A site built mostly of helices poses a mixed chemical problem. Much of its backbone is already hydrogen bonded, so a binder must work largely with side chains, covering the nonpolar ones without stranding their polar and charged neighbors away from water. Here the site belonged to a bacterial MarR family transcriptional regulator, and the binder was an antibody Fv. All structures and binding outcomes were computed predictions, not laboratory measurements.

Target sequence: MAEICIKRIYEAAEPDDGFRVLVDRLWPRGISKSRAALADWWKDIAPSPELRTWFGHKAEHFAEFAEKYRVELSTGTAGPTHMVTVAEHLKAGENITLLYGAKDPEINHARVLREWMYAMMDK

Starting design: VH: EVQLVQSGAEVKKPGASVKVSCKASGYNFIIYAIHWVRQAPGQGLEWIGGIQPLFGYTFYRRKFQGRVTMTADTSTSTVYMELSSLRSEDTAVYYCARADGSYYELGYWGQGTLVTVSS VL: DVQVTQSPSSLSASVGDRVTITCRSSESSEYGSGSDFLSWYLHKPGKAPQLLIYEASTRASGVPDRFSGSGSGTDFTLTISSLQPEDFATYYCQQKLLIDITFGQGTKVEIK

Predicted starting complex, target first:
């Protein structure tokens, strides 16, 4: 079945990645457009600059960050806009891979985004 | 073109409820949140809350929590705001507005609905 | 709870005057530039509010360039470089801090 995957943008692109989309606000350092092999760049779905700066990548803030990020996704326009696109790709049997630049595979917004997307599709 | 058309004026007694509608057209209804803002006579603008229609996700100013309910009907592209336990100080013009690209800039407004609460 | 205070509460001016309205928030944005949080609206009796400026300094579509916004953190300014007859109205700033939206109390600009 088609899935929403997350992957660090520096890892090699693979055919099973399907629709590859960057979900960072800023372009990650040290990667070319050709290597990134993006289908799209969803800058607007990344956490707001205000929330990202408050978070500061501090592990003790991550739970509150995740709660606030889910509110941004649920109240803004980027969440619904990109959910429509995600649903279409999954219905067509194509994987979606959310790409991010942050080093920590556990403390990053792409994990929160993936979980949020699945939660919204169940509604 | 984006349009928000609200229901007509209401006169209510204290303790009653009022339900104001906001019919949207000219854009994809489900991806933009609709906010509600009111202005009492001689007063400034006061934000009440909003709803994201795709998810039915509601968010209310604490002052109104427990008295306000917002709903969306995607089949008619219409948002409703219901305010209960009305008091004279709830007399105001109620506006719906669409949040544009970010959930704080209100670029498109309905024409307003006067709700009068009097005994 | 964020409090947003405008100054002055009212002013009298003539056509052609330069008008400056300030907006002060009780809380600074701790996440970065406050410019992403503040909008300005024009409101005339019997009409819906009109968005003038968003993100502190960006003019909304169709807004004349005599309107400009500036500021960051807790202090913001709307400037009308040369007041026109249609500019006599009440002006509101609006701040968002995370999901909370707060309007200032308004500034009434009246003809002198």
């Amino acid at each position: 079945m088609a899935e929403i995957c997350i992957k660090r943008i520096y890892e090699a692109a693979e055919p099973d990645d399907g629709f590859r989309v960057l979900v960072d606000r800023l372009w990650p350092r040290g990667i070319s457009k050709s290597r990134a092999a993006l289908a799209d760049w969803w800058k607007d779905i990344a956490p707001s600059p205000e929330l990202r700066t408050w978070f500061g990548h501090k592990a003790e803030h991550f739970a509150e960050f995740a709660e606030k990020y889910r509110v941004e996704l649920s109240t803004g326009t980027a969440g619904p806009t990109h959910m429509v696109t995600v649903a279409e790709h999954l219905k067509a049997g194509e994987n979606i891979t959310l790409l991010y630049g942050a080093k920590d595979p556990e403390i990053n917004h792409a994990r929160v985004l993936r979980e949020w997307m699945y939660a919204m599709m169940d509604k | 073109e984006v349009q928000l058309v609200q229901s007509g004026a209401e006169v209510k007694k204290p303790g009653a409820s009022v339900k104001v509608s906001c019919k949207a057209s000219g854009y994809n209804f489900i991806i933009y949140a609709i906010h509600w803002v009111r202005q009492a006579p001689g007063q400034g603008l006061e934000w009440i809350g909003g709803i994201q229609p795709l998810f039915g996700y509601t968010f209310y100013r604490r002052k109104f929590q427990g008295r306000v309910t917002m709903t969306a009907d995607t089949s008619t592209s219409t948002v409703y705001m219901e305010l209960s336990s009305l008091r004279s100080e709830d007399t105001a013009v109620y506006y719906c507005a669409r949040a544009d690209g970010s959930y704080y800039e209100l670029g498109y407004w309905g024409q307003g609905t006067l709700v009068t609460v009097s005994s | 709870d964020v409090q947003v205070t405008q100054s002055p509460s009212s002013l009298s001016a003539s056509v052609g005057d330069r008008v400056t309205i300030t907006c002060r928030s009780s809380e600074s944005s701790e996440y970065g530039s406050g410019s992403d949080f503040l909008s300005w609206y024009l409101h005339k009796p019997g009409k819906a509010p009109q968005l003038l400026i968003y993100e502190a300094s960006t003019r909304a579509s169709g807004v004349p360039d005599r309107f400009s916004g500036s500021g960051s953190g807790t202090d913001f300014t709307l400037t009308i470089s040369s007041l026109q007859p249609e500019d006599f109205a009440t002006y509101y700033c609006q701040q968002k801090l995370l999901i909370d939206i707060t309007f200032g109390q308004g500034t009434k600009v009246e003809i002198k």

Numbering ran sequentially along each chain, with VH and VL marking the binder's residues. Each mutant was built on and compared with the template, the best design so far.

The first mutant changed VH I to L at position 30, F to H at 59 and Y to L at 103. The isoleucine had grazed target P80 and V84, the phenylalanine had rested on target T75, and the tyrosine had no lasting contact. Predicted binding after these mutations was far weaker. No reliable pose emerged, and no single mutation could be blamed.

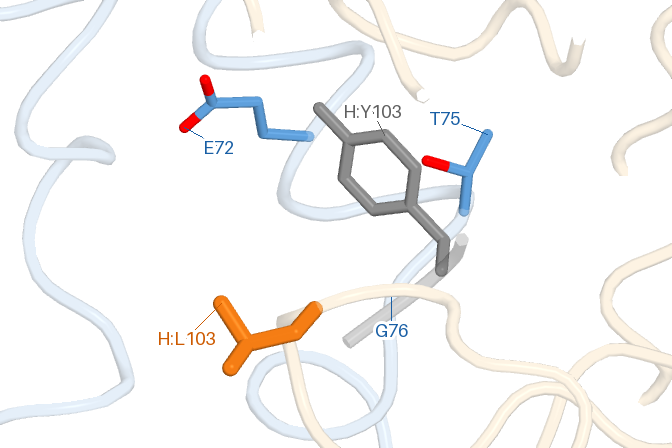
VH Y to L at position 103 is overlaid on the template's pose, with the old side chain gray, the new one orange and target E72, T75 and G76 blue. Throughout, dashed lines are the polar contacts of just the one model drawn; the text counts only contacts that most of the models share.

The next mutant combined VH Y to S at position 32, VH F to M at 55 and VL Y to K at 31. VH Y32 had touched target T77; VH F55 had nestled among target S74, P80, M83, W116 and M120; and VL Y31 had covered target E50, L51 and W54. This variant probably bound far worse, by prediction. Its placement was uncertain, perhaps because three contacting rings vanished at once.

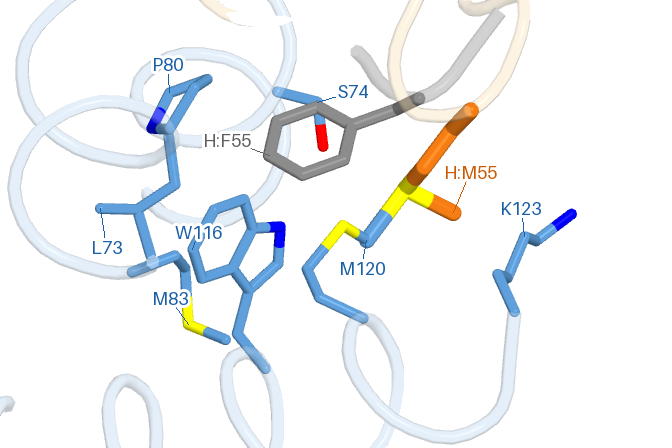
VH F to M at position 55 is shown with target P80, M83, W116 and M120.

Another mutant carried VH I to L at position 31, VH Y to I at 103 and VL G to T at 32. The isoleucine had leaned on target P80, the tyrosine lacked a steady partner, and the glycine had brushed target T53. With these introduced, the computed verdict was severe impairment. There was no dependable structure to explain it.

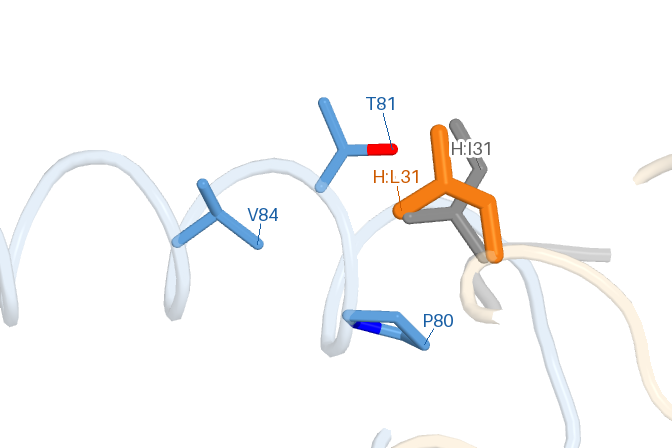
VH I to L at position 31 appears beside target P80, T81 and V84.

Next came VH Y to F at position 57, VL Y to F at 31 and VL S to M at 35. VH Y57 had lain against target S74 and T75, and VL Y31 against target E50, L51 and W54, while the serine made no regular contact. Where these mutations were made, predicted affinity slipped. Both phenylalanines kept the old partners and the methionine found none, so the contacts left the loss unexplained.

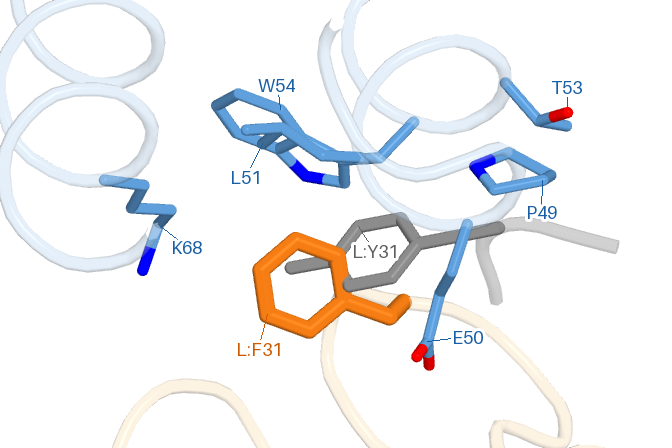
VL Y to F at position 31 is shown with target E50, L51 and W54.

VH I to V at position 31 was then combined with VH Y to F at 57 and VL L to D at 98. The old residues had touched target P80, the S74 and T75 pair, and K68, respectively. Owing to these mutations, the modelled complex weakened greatly and had no clear arrangement. An aspartate near a lysine might suggest a salt bridge, but any such attraction apparently fell short.

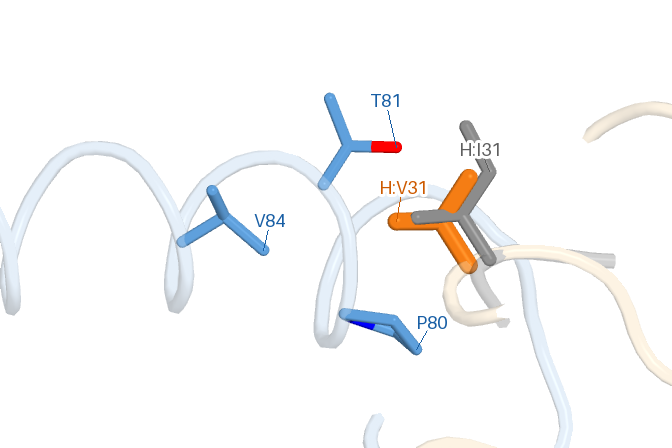
VH I to V at position 31 appears with target P80, T81 and V84.

The following mutant changed VH Q to L at position 52, VH G to N at 101 and VL F to K at 37. The glutamine had met target P80, the glycine had skimmed target T77, and the phenylalanine had pressed on target E50. Binding afterward was predicted to be far weaker. Without a trustworthy pose, the cause stayed open.

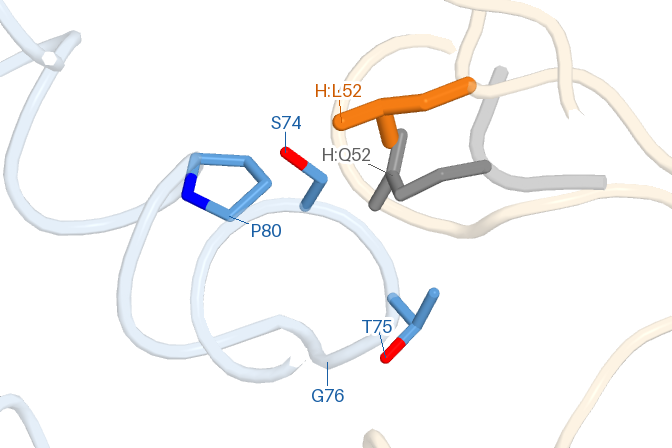
VH Q to L at position 52 is shown with target S74, G76 and P80.

VL E to S at position 30 altered a CDR-L1 residue that had grazed target W54. The variant probably bound about equally, as modelled, and was not kept. The serine only brushed target E50, suggesting a peripheral position.

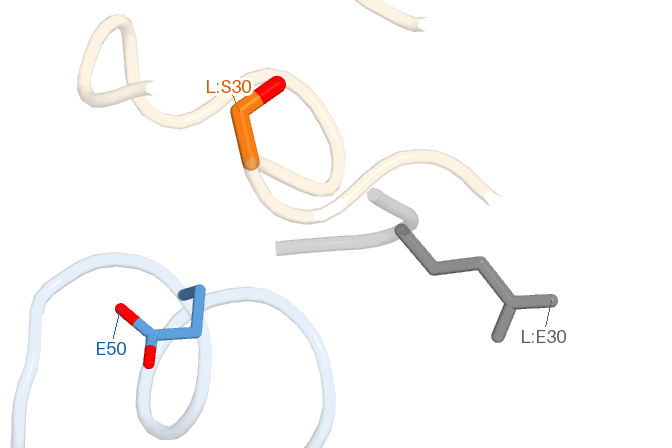
VL E to S at position 30 appears near target E50, with the template overlaid on the new pose.

VH Y to V at position 32 replaced the CDR-H1 ring lying on target T77. The predicted verdict was severe impairment, with no settled pose. This lone mutation showed that the tyrosine mattered, plausibly because a short side chain could not supply its reach or flat surface.

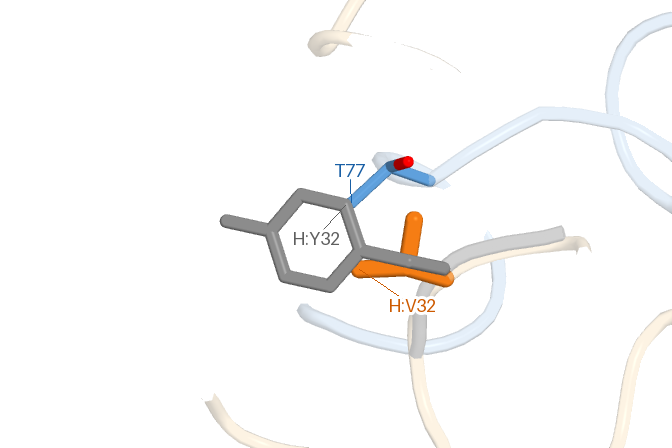
VH Y to V at position 32 is shown beside target T77.

Another mutant made VH I to Y at position 31, Y to Q at 57 and Y to T at 103. VH I31 had contacted target P80, VH Y57 had contacted target S74 and T75, and VH Y103 had no stable partner. Computed affinity fell steeply. The binder could not be placed reliably, so crowding at VH 31 and lost ring packing at VH 57 remained guesses.

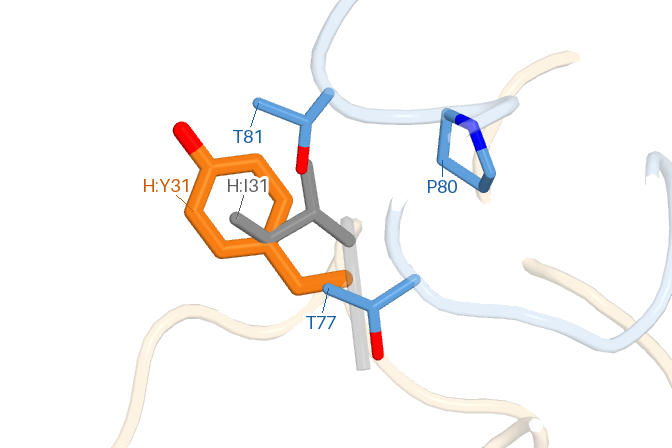
VH I to Y at position 31 appears with target T77, P80 and T81.

VH F to N at position 55 exchanged the CDR-H2 ring seated among target S74, P80, M83, W116 and M120. Owing to this mutation, the predicted complex weakened sharply and lost its defined pose. A small polar amide was probably a poor match for that largely hydrophobic patch.

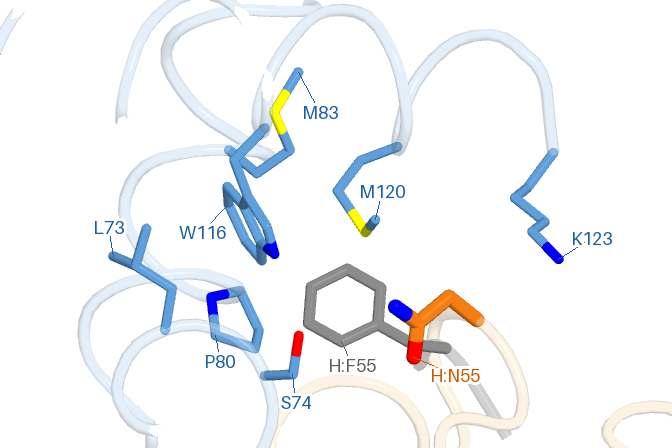
VH F to N at position 55 is shown with target P80, M83, W116 and M120.

VL F to G at position 37 removed the CDR-L1 ring lying against target E50. Predicted binding after this mutation was stronger, and the mutant became the template. The glycine made no lasting contact, but VH Y103 now packed against target E50 and hydrogen bonded to it. Removing the ring probably let CDR-H3 offer the carboxylate a more suitable, polar partner.

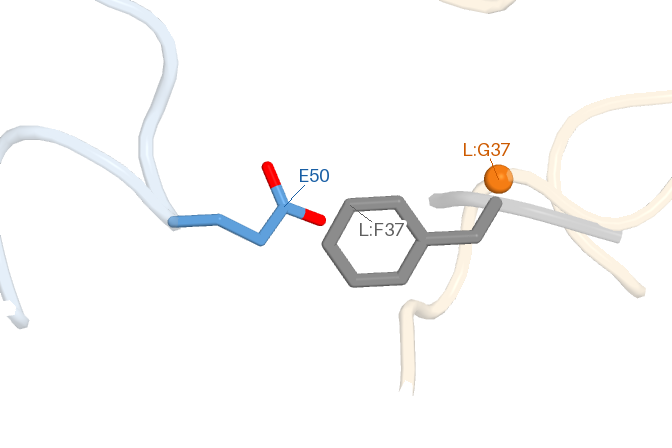
VL F to G at position 37 appears beside target E50.

On this template, VH I to V at position 31 shortened a side chain resting on target P80. The variant probably bound worse, according to the prediction. Valine touched target P80 and T81, but VL I99 lost target V71. The shorter residue may have shifted how the whole Fv sat.

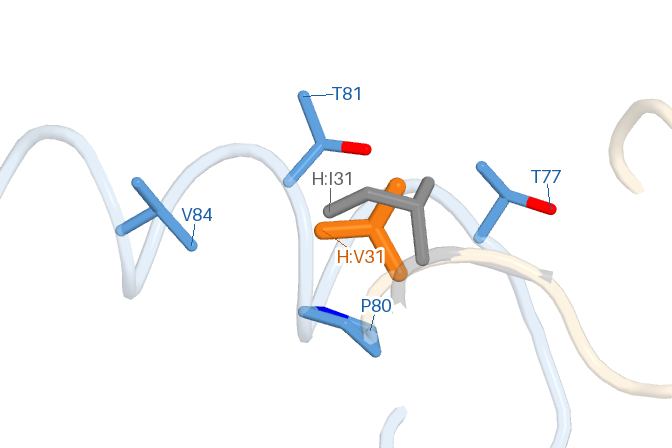
VH I to V at position 31 is shown with target T77, P80, T81 and V84.

VH S to N at position 102 changed a CDR-H3 residue with no consistent contact. The computed verdict was essentially no change, and the template stood. The asparagine also found no steady partner, which likely explained the result.

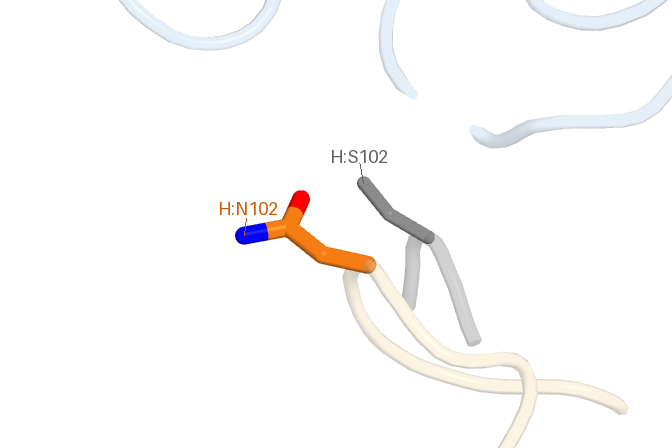
VH S to N at position 102 is shown with no target residue near enough to draw.

Next, VH Q to I at position 52 joined VH Y to Q at 104 and VL Y to K at 31. In this template, VH Q52 had touched target S74 and P80 and hydrogen bonded to the target G76 backbone. VH Y104 had packed and hydrogen bonded with target T75, and VL Y31 had covered target E50, L51, W54 and K68. Where these mutations were made, expected affinity dropped steeply, leaving no credible pose. Lost hydrogen bonds or a lysine near target K68 could each have contributed.

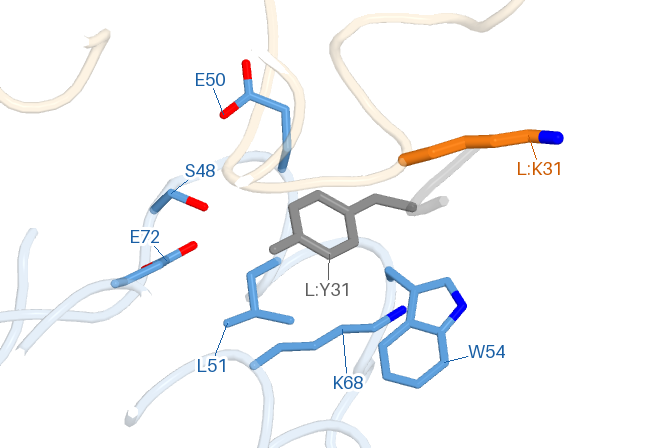
VL Y to K at position 31 is overlaid on the template's pose near target E50, L51, W54 and K68.

Another mutant combined VH S to N at position 102, VL D to S at 36 and VL I to E at 99. The serine had lacked a partner, the aspartate had skimmed target E50, and the isoleucine had touched target V71 and T75. Owing to these mutations, the modelled complex strengthened, and all three entered the template.

VH N102 now hydrogen bonded to the backbone of target D44, T77 and A78. VL S36 bonded to target E50 through both backbone and side chain, while VL E99 kept only target V71. The VH G101 backbone gained a hydrogen bond to target T77, and VH Y103 left target E50 for S48. Replacing an acid near target E50 plausibly relieved repulsion. Because the asparagine alone had been neutral, its new bonds seemed to depend on its companions, and no single mutation earned the credit.

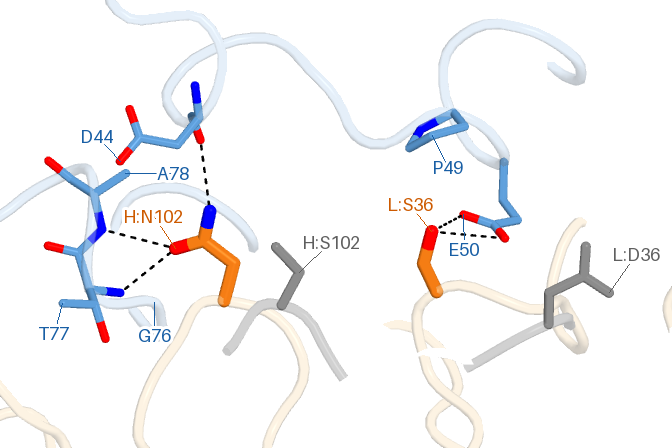
VH S to N at position 102 and VL D to S at 36 appear with target D44, E50, T77 and A78.

VH Y to F at position 57 was then combined with VH A to E at 99 and VL S to T at 36. The tyrosine had rested on target S74 and T75, the alanine had grazed target T77, and the serine had hydrogen bonded to target E50. Predicted binding afterward was far weaker, and the pose was unresolved. A buried charge, a crowded threonine or the missing tyrosine hydroxyl might have been responsible.

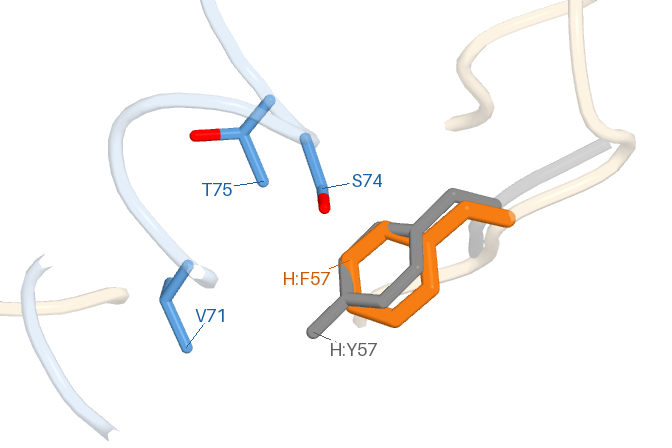
VH Y to F at position 57 is overlaid on the template's pose near target V71, S74 and T75.

The best design therefore carried VH S to N at position 102, with VL D to S at 36, F to G at 37 and I to E at 99. It was predicted to bind far better than the start, through a confidently modelled interface.

Final design: VH: EVQLVQSGAEVKKPGASVKVSCKASGYNFIIYAIHWVRQAPGQGLEWIGGIQPLFGYTFYRRKFQGRVTMTADTSTSTVYMELSSLRSEDTAVYYCARADGNYYELGYWGQGTLVTVSS VL: DVQVTQSPSSLSASVGDRVTITCRSSESSEYGSGSSGLSWYLHKPGKAPQLLIYEASTRASGVPDRFSGSGSGTDFTLTISSLQPEDFATYYCQQKLLEDITFGQGTKVEIK

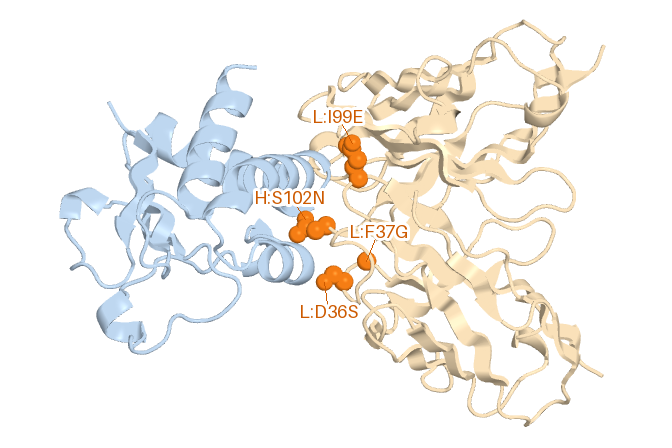
The final complex shows the target in pale blue, the binder in pale orange and the mutated side chains as orange spheres.

Overall, the predictions favored nonpolar packing around target P80 and hydrogen bonding around target E50 and T77. Single mutations supported phenylalanine at VH 55 on the hydrophobic patch, tyrosine at VH 32 and isoleucine over valine at VH 31. Near target E50 they favored glycine over a ring at VL 37. In combination, they favored a small hydrogen bond donor at VL 36 and an amide at VH 102 that reached the target's backbone, alongside glutamate at VL 99.

Polar VH Q52 and the rings of VH Y57, F59, Y104 and VL Y31 also seemed worth keeping, although they were changed only in groups. The predictions argued against trading those rings for small or charged residues, and against assuming that conservative swaps were harmless.